# Refining an antibody Fv against a PilZ domain protein

The target is a PilZ domain-containing protein from Electrothrix, possibly a single domain of it.

Target sequence: MVDDSRFRKQDRVKLRGYIADITDGIYEYDAIVEDVSFEGLCLTDMSNKFAVEKKIYTAVIVGGPDADSYKLQVQPRWVRRHGDFIEVGFTVIRSPTKWKRFIRELIPKKGTVGMEGEWEHCSNLSVW

Starting Fv: VH: EVQLLESGGGLVQPGGSLRLTCATSGFSSDRDVYSWVRQAPGKGLEWVSSYLIRDSTAYYADSVKGRFTISRDNSKSTLSLHMNSLRAEDSALYFCAKGYLLVNGRAVIKSWGQGTLVTVSS VL: DIQMTQSPSTLSASVGDRVTITCRASQSISKALAWYQQKPGKAPKLLIYTATTLRSGVPSRFSGSGSGTEFTLTISSLQPDDFATYYCQHESVSPSTFGQGTKVEIK

In silico complex, binder last:
């Protein structure tokens, strides 16, 4: 059993008005951003045809008042199924400096780990 | 990929009515926007109507306002366009589309169906 | 209501050409503009949104630029798959106005 205190204390921020598209170079998938952290990204409203594979995908995140965009390299870590759609948790493998700055400005300063946002566990998720 | 499947097109007389249906996914986020977009033969794309899931608000192009009604039945995962008082200029291929809200009043269409043909002719 | 005007209406080009399509809005729309590609008998496909953001999976030869009232779609080196009609659209829930389209044809 893994102690989930690190997930409960991780600085995660729910985002509204952010959307994503994601590709493996062959297939494209649409998604909505649910939440973010420094190292993590949760996407929802994804097609249940998305094969959750341990490979690197390109994700483009867009949103906010100025419609800023961010190009990320991400790797799936868990999936939660909701019938017609899935939620997928990703680790952010590579990100531009402007993404890292964006995340730092979203997450409350020092001592706020676990005050906002949380990491959801799916019953089908391998815990690590 | 969201799968969108339109149906209900056909031949109808001027002044007649028709109901288009679009099968959508069983789940809709409060950030989802559904739209009808039409394309007359050999012509460009024309936005017809949009439906915002968040507050069940419907929007219409001026050319169809008062004649067309967009609605969604969440229990059957269907989007409908009820078209009344049809005119020859309403003849077009009608696409169902799904998009997402970026900020208030702004949306991006990401997924399109293949369309259903409406012909208004005597 | 905001009107979207594309130019040119038709463009003849050869494989390898740099292609530029312009879309003008009657009022400032900031970066609220999308570009679509449509091939005969097919549904439109989103290429670029928010004026400059390439959708994942769209080839890097496509690029978008502009803000305010004037926007450009550029194909840096035209490929056979790029012969199609292109539409701009104001990214609005109401009205979601499209340009009249630009057909890119083989020379």
């Amino acid at each position: 059993m893994v102690d989930d205190s690190r997930f409960r204390k991780q600085d995660r921020v729910k985002l509204r008005g952010y959307i994503a598209d994601i590709t493996d170079g062959i297939y494209e998938y649409d998604a909505i951003v649910e939440d973010v952290s420094f190292e993590g990204l949760c996407l929802t409203d994804m097609s249940n045809k998305f094969a959750v594979e341990k490979k690197i995908y390109t994700a483009v995140i867009v949103g906010g008042p100025d419609a800023d965009s961010y190009k990320l390299q991400v790797q799936p870590r868990w999936v939660r199924r909701h019938g017609d759609f899935i939620e997928v948790g990703f680790t952010v493998i590579r990100s531009p400096t402007k993404w890292k700055r964006f995340i730092r400005e979203l997450i409350p300063k020092k001592g706020t780990v676990g005050m906002e946002g949380e990491w959801e566990h799916c019953s089908n998720l391998s815990v690590w | 990929e969201v799968q969108l499947l339109e149906s209900g097109g056909g031949l109808v007389q001027p002044g007649g009515s028709l109901r288009l249906t679009c099968a959508t996914s069983g789940f809709s986020s409060d950030r989802d926007v559904y739209s009808w977009v039409r394309q007359a033969p050999g012509k460009g794309l024309e936005w017809v109507s949009s439906y915002l899931i968040r507050d069940s608000t419907a929007y219409y192009a001026d050319s169809v306002k008062g004649r067309f009604t967009i609605s969604r039945d969440n229990s059957k995962s269907t989007l409908s366009l009820h078209m009344n008082s049809l005119r020859a200029e309403d003849s077009a291929l009608y696409f169902c589309a799904k998009g997402y809200l970026l900020v208030n009043g702004r949306a991006v269409i990401k997924s399109w169906g293949q369309g259903t043909l409406v012909t208004v002719s005597s | 209501d905001i009107q979207m005007t594309q130019s040119p209406s038709t463009l003849s080009a050869s494989v390898g050409d740099r292609v530029t399509i312009t879309c003008r809005a009657s009022q400032s729309i900031s970066k609220a503009l999308a570009w679509y590609q449509q091939k005969p008998g097919k549904a439109p496909k989103l290429l670029i949104y928010t004026a400059t953001t390439l959708r994942s999976g769209v080839p890097s030869r496509f690029s978008g630029s502009g803000s305010g009232t004037e926007f450009t779609l550029t194909i840096s080196s035209l490929q056979p798959d790029d012969f199609a009609t292109y539409y701009c659209q104001h990214e609005s829930v109401s009205p979601s106005t499209f340009g009249q389209g630009t057909k890119v044809e083989i020379k």

All structures and binding effects here are computed, so experiments might show something different. Binder residues carry H: or L: for the heavy or light chain, and target residues have no prefix. Numbering runs sequentially along each chain, without an antibody numbering scheme.

In the starting design, CDR-H3 gathers H:Y100, H:L102 and H:V108 around the target's I19, joined by framework residue L:Y49. CDR-L2 covers V62 and reaches the acidic D21 and D30. In CDR-H1, H:F27 rests against F85 and H:D30 pairs with R16, while H:K98 of CDR-H3 forms a salt bridge with D45. Each trial makes one or more swaps in the current lead, the best design so far, and is compared with it.

1. H:V103Q + L:R55K replaces a CDR-H3 valine lying against G64 and a CDR-L2 arginine paired with D30. The modelled interface improves, and both swaps enter the current lead. H:Q103 still meets G64, while L:K55 lies against D21 and forms salt bridges with both D21 and D30. H:K110 loses its hydrogen bond to the A20 backbone. The extra charge pairing may explain the gain, but this trial cannot separate the swaps.

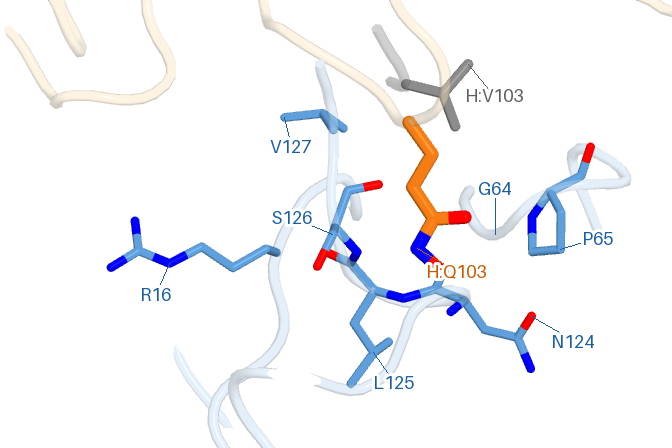
H:V103Q near target R16, G64 and P65, with the old side chain gray, the new one orange and target residues blue. The close-ups each come from a single predicted structure, whose polar contacts are dashed; a bond that most other predictions lack is treated as absent in the text.

2. H:L102Y puts an aromatic ring in place of a CDR-H3 leucine that presses on I19. The calculation strongly disfavors it, and the leucine stays. Tyrosine still touches I19. Elsewhere, H:G26 loses a backbone hydrogen bond to D84, while H:Q103 gains a bond to the G64 backbone and L:K55 pairs with E28. These mixed changes do not explain so large a penalty.

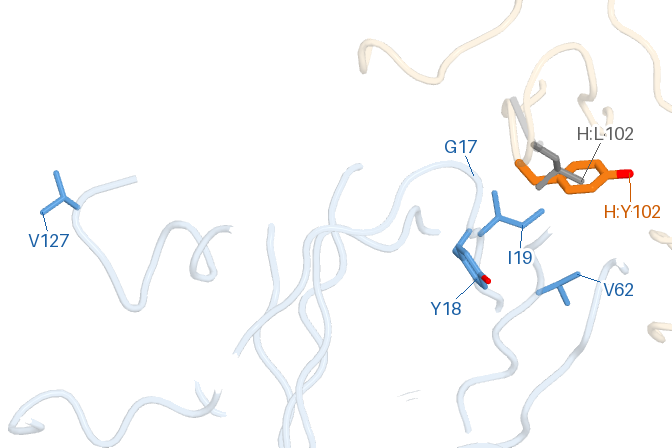
H:L102Y with target G17, Y18, I19 and V62.

3. L:K55R restores arginine where lysine sits against D21 and bridges to D21 and D30. This is predicted to be deleterious, so lysine remains. Arginine makes both salt bridges but loses the close packing with D21. Since the charge is unchanged, lysine's advantage probably lies in its fit beside these acids.

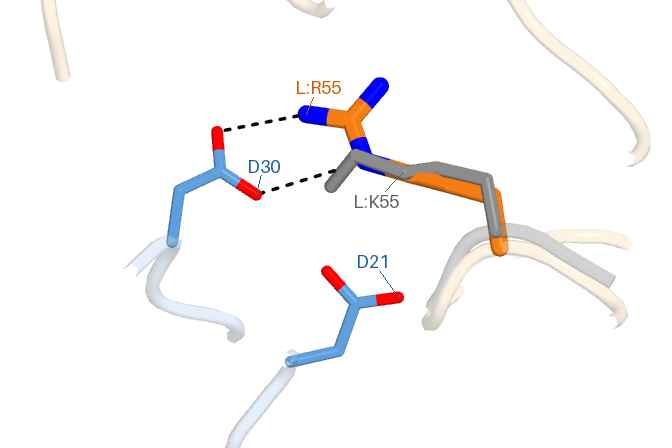
L:K55R beside target D21 and D30.

4. H:R106I removes a CDR-H3 arginine that hydrogen-bonds to the G64 backbone. The swap is predicted to be beneficial and is carried forward. Isoleucine only grazes A67, but H:N104 now lies against P65 and bonds to the backbones of G64 and P65. L:Y49 loses its packing with I19. The gain may be indirect, with the asparagine settling onto this target loop once arginine is gone.

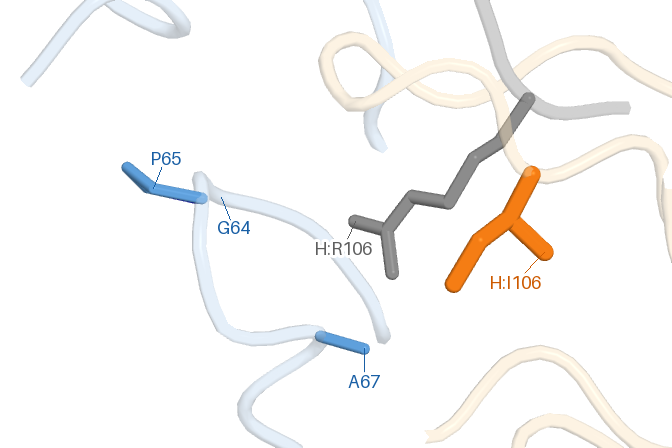
H:R106I with target G64, P65 and A67.

5. L:K31G strips the side chain from a CDR-L1 lysine bonded to the backbones of D66 and A67. The modelled interface deteriorates, and the swap is dropped. Glycine makes no lasting contact, and H:N104 loses its G64 bond and its packing with P65. The lysine's bonds probably help steady this target loop against the binder.

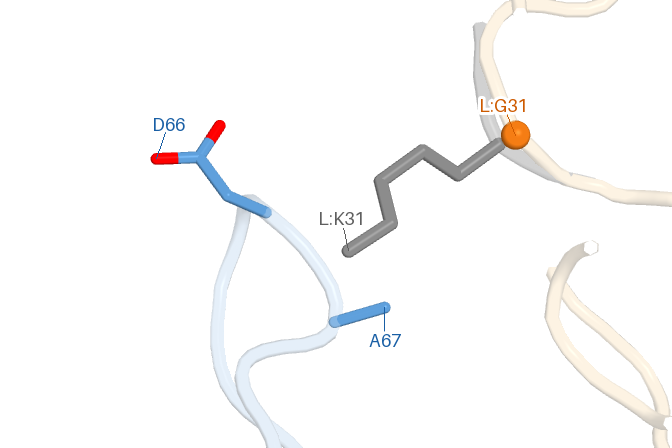
L:K31G near target D66 and A67.

6. H:G26S adds a small polar side chain to a CDR-H1 position that brushes D84. The predicted effect is neutral, leaving the current lead unchanged. Serine meets F85, and neighboring H:S25 now touches D84 and F85. Extra contact here seems to be worth little.

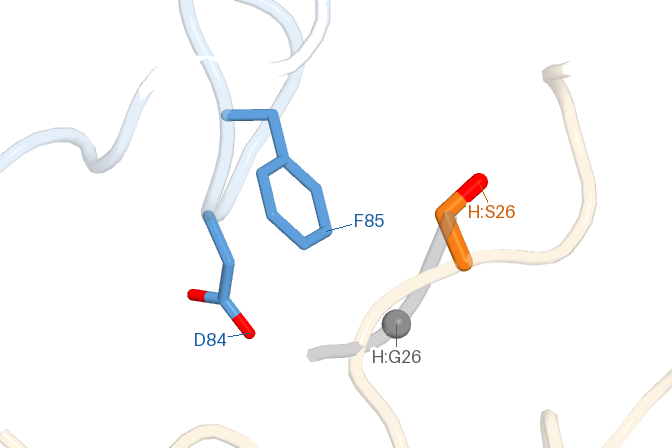
H:G26S beside target D84 and F85.

7. L:T53S takes a methyl group from a CDR-L2 threonine resting on V62. It is disfavored by the calculation, so threonine is kept. Serine only skims V62 and S69, suggesting that the methyl provides useful nonpolar contact with this target strand.

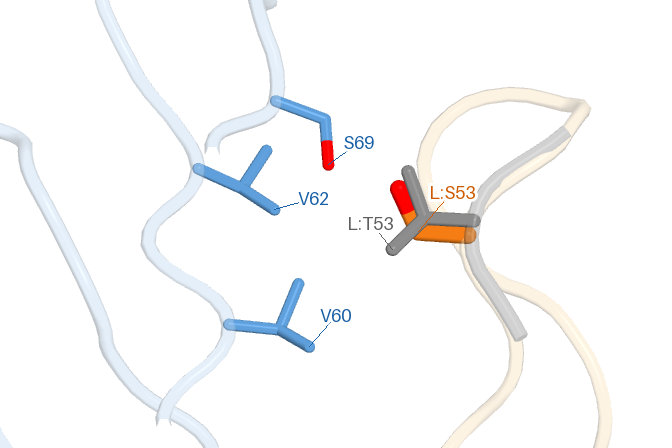
L:T53S with target V60, V62 and S69.

8. H:Q103V restores valine where glutamine now makes only glancing contact with R16, G17, Y18 and G64. The calculation is indifferent, and glutamine stays. Valine sits against G64, while the salt bridge from H:D30 to R16 disappears. Together with trial 3, this points to L:R55K as the likely source of the gain in trial 1.

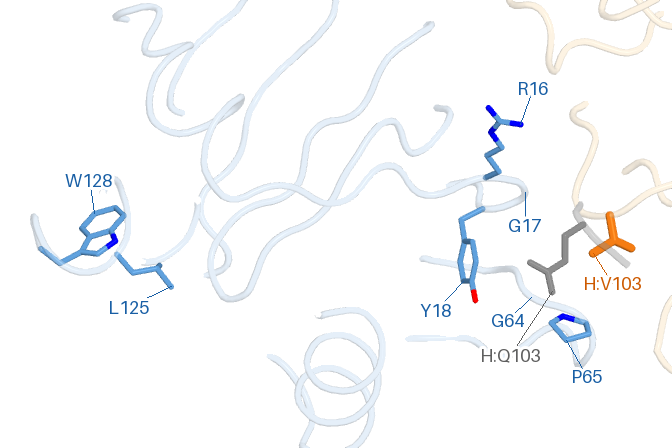
H:Q103V near target R16, G17, Y18 and G64.

9. H:L102Y again replaces the leucine on I19, now in a design carrying H:I106. It is predicted to be neutral and is not adopted. Tyrosine keeps the I19 contact, H:Y100 extends onto D30 and A31, and H:Q103 bonds to the G64 backbone, but H:N104 lets go of G64 and P65. These changes may cancel. The contrast with trial 2 suggests that tyrosine's cost depends on the surrounding loop.

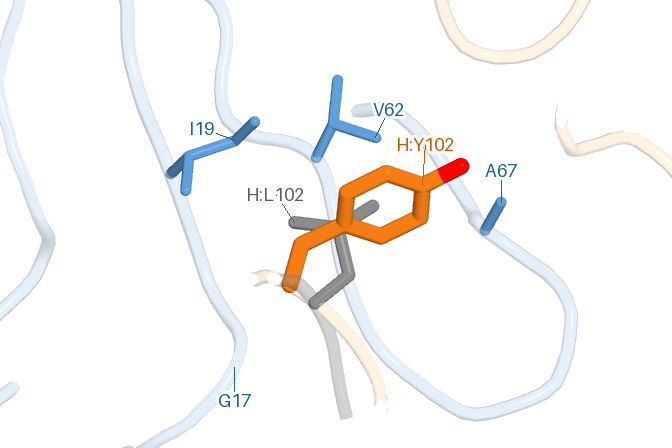
H:L102Y with target G17, I19, V62 and A67.

10. H:Y100V shortens a CDR-H3 residue that covers I19 and I32 and hydrogen-bonds to D45. The swap is predicted to be deleterious, and tyrosine remains. Valine touches both isoleucines but cannot bond to D45. Tyrosine probably suits this site because it offers both a ring for the nonpolar patch and a hydroxyl for polar groups nearby.

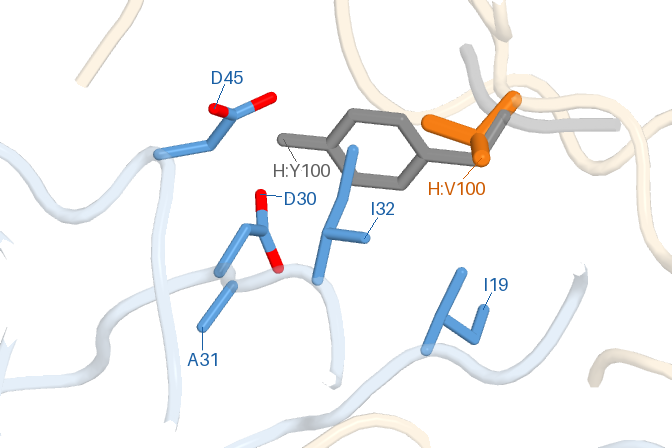
H:Y100V among target I19, I32 and D45.

11. H:I106P introduces proline where isoleucine lightly touches A67. The calculation disfavors it, so isoleucine stays. Proline has no stable target contact. Losing so faint a touch hardly explains the result, and proline's rigid backbone may restrict the shape of CDR-H3.

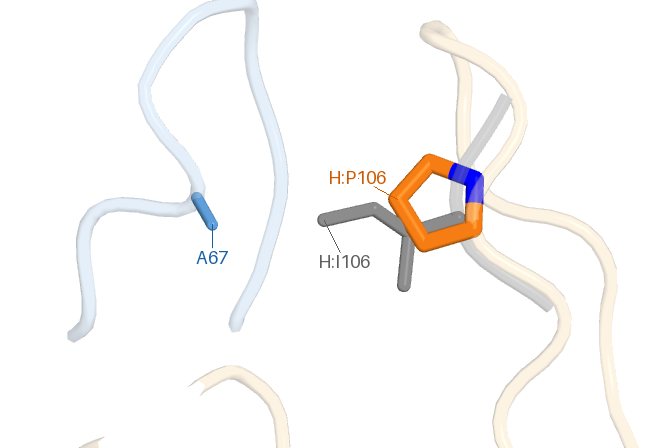
H:I106P near target A67.

12. H:D32Y replaces a CDR-H1 aspartate that sits close to the target's D45, also negatively charged. The modelled interface improves, and this design becomes the current lead. Tyrosine lies against I32 and hydrogen-bonds to D45. It likely helps both by removing charge repulsion and by matching a surface where a nonpolar residue adjoins an acid.

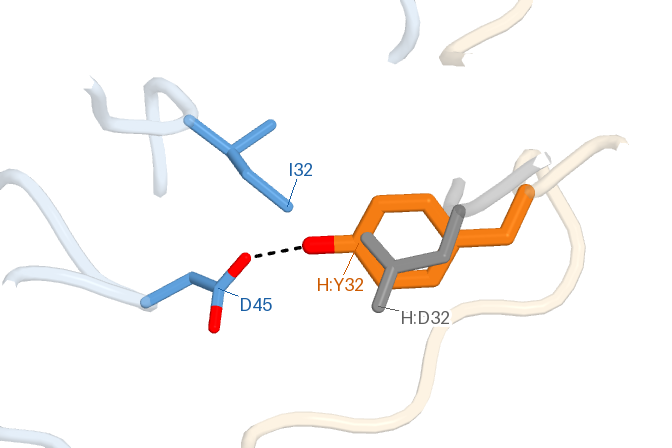
H:D32Y beside target I32 and D45.

13. H:L101P + L:S30G changes a CDR-H3 leucine that brushes G17 and a CDR-L1 serine with no persistent target contact. The pair is predicted to be neutral, and neither swap is kept. Proline grazes G17 and I19, and glycine stays unengaged. H:S28 replaces H:F27 against F85, and bonds to R16 and G17 are lost, perhaps offset by new contacts with A20 and D30.

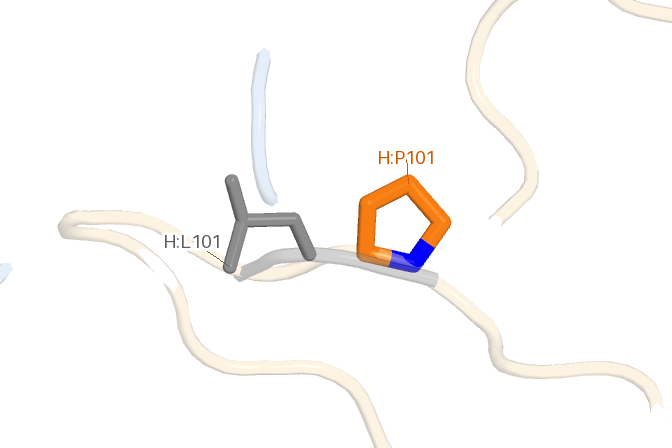
H:L101P, with no target residue close enough to be drawn.

14. H:L101P alone replaces the same leucine near G17. The modelled interface holds level, and the current lead stands. Proline again skims G17 and I19, with the same losses elsewhere. H:S28 meets F85 and bonds to D45, while H:R54 approaches the like-charged R16. Unlike H:106, this position appears to tolerate proline.

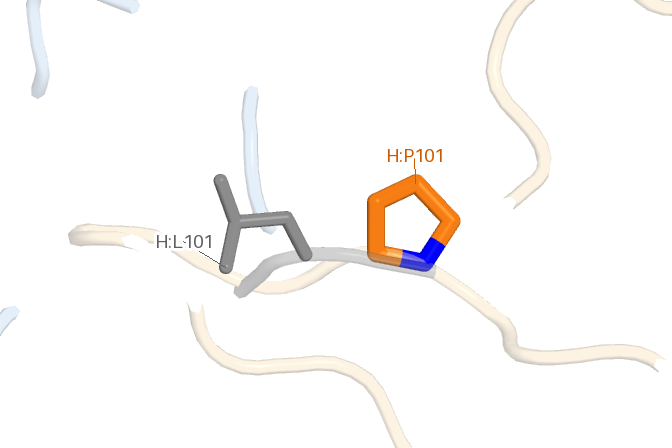
H:L101P as a single swap, with no target residue near enough to show.

15. H:S56G removes the side chain of a CDR-H2 serine that has no regular contact with the target. The calculation favors neither version, so serine stays. Glycine is equally unengaged, while H:S28 again takes over F85 from H:F27 and bonds to D45. Its recurrence after unrelated swaps suggests that this is an alternative CDR-H1 arrangement of similar merit.

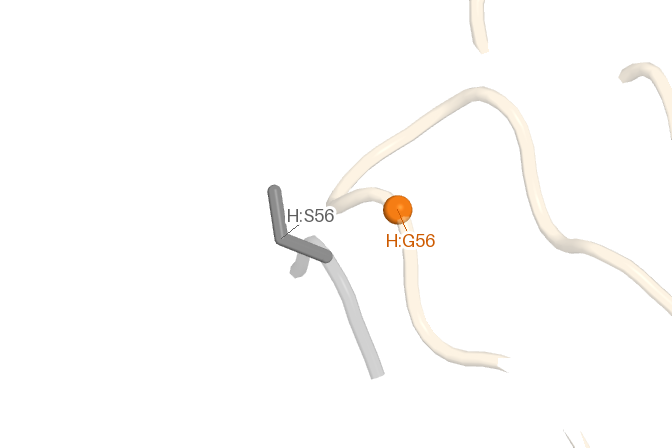
H:S56G, with no target residue within drawing range.

The best design overall comes from trial 12 and carries H:D32Y + H:V103Q + H:R106I + L:R55K. The calculation strongly favors it over the start, and its interface is predicted with confidence.

Final Fv: VH: EVQLLESGGGLVQPGGSLRLTCATSGFSSDRYVYSWVRQAPGKGLEWVSSYLIRDSTAYYADSVKGRFTISRDNSKSTLSLHMNSLRAEDSALYFCAKGYLLQNGIAVIKSWGQGTLVTVSS VL: DIQMTQSPSTLSASVGDRVTITCRASQSISKALAWYQQKPGKAPKLLIYTATTLKSGVPSRFSGSGSGTEFTLTISSLQPDDFATYYCQHESVSPSTFGQGTKVEIK

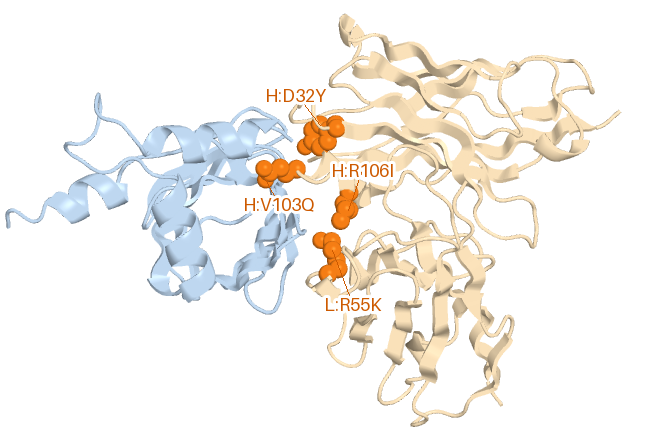
The whole final complex, with the target pale blue, the binder pale orange and side chains that differ from the start as orange spheres.

The predictions favor a binder that covers the target's nonpolar I19, I32 and V62 while supplying partners for nearby acids. H:Y100, H:L102, H:V108 and L:Y49 surround I19, and V62 is better served by threonine than serine at L:53. Tyrosine at H:32 spans I32 and D45, with H:K98 and H:K110 supplying salt bridges to D45. Lysine at L:55 suits D21 and D30 better than arginine. The loop from G64 to A67 takes backbone hydrogen bonds from L:K31 and H:N104, with isoleucine preferred nearby at H:106. The predictions argue against an acid facing D45, smaller side chains at H:100, L:31 or L:53, and proline at H:106. Tyrosine at H:102 is neutral at best.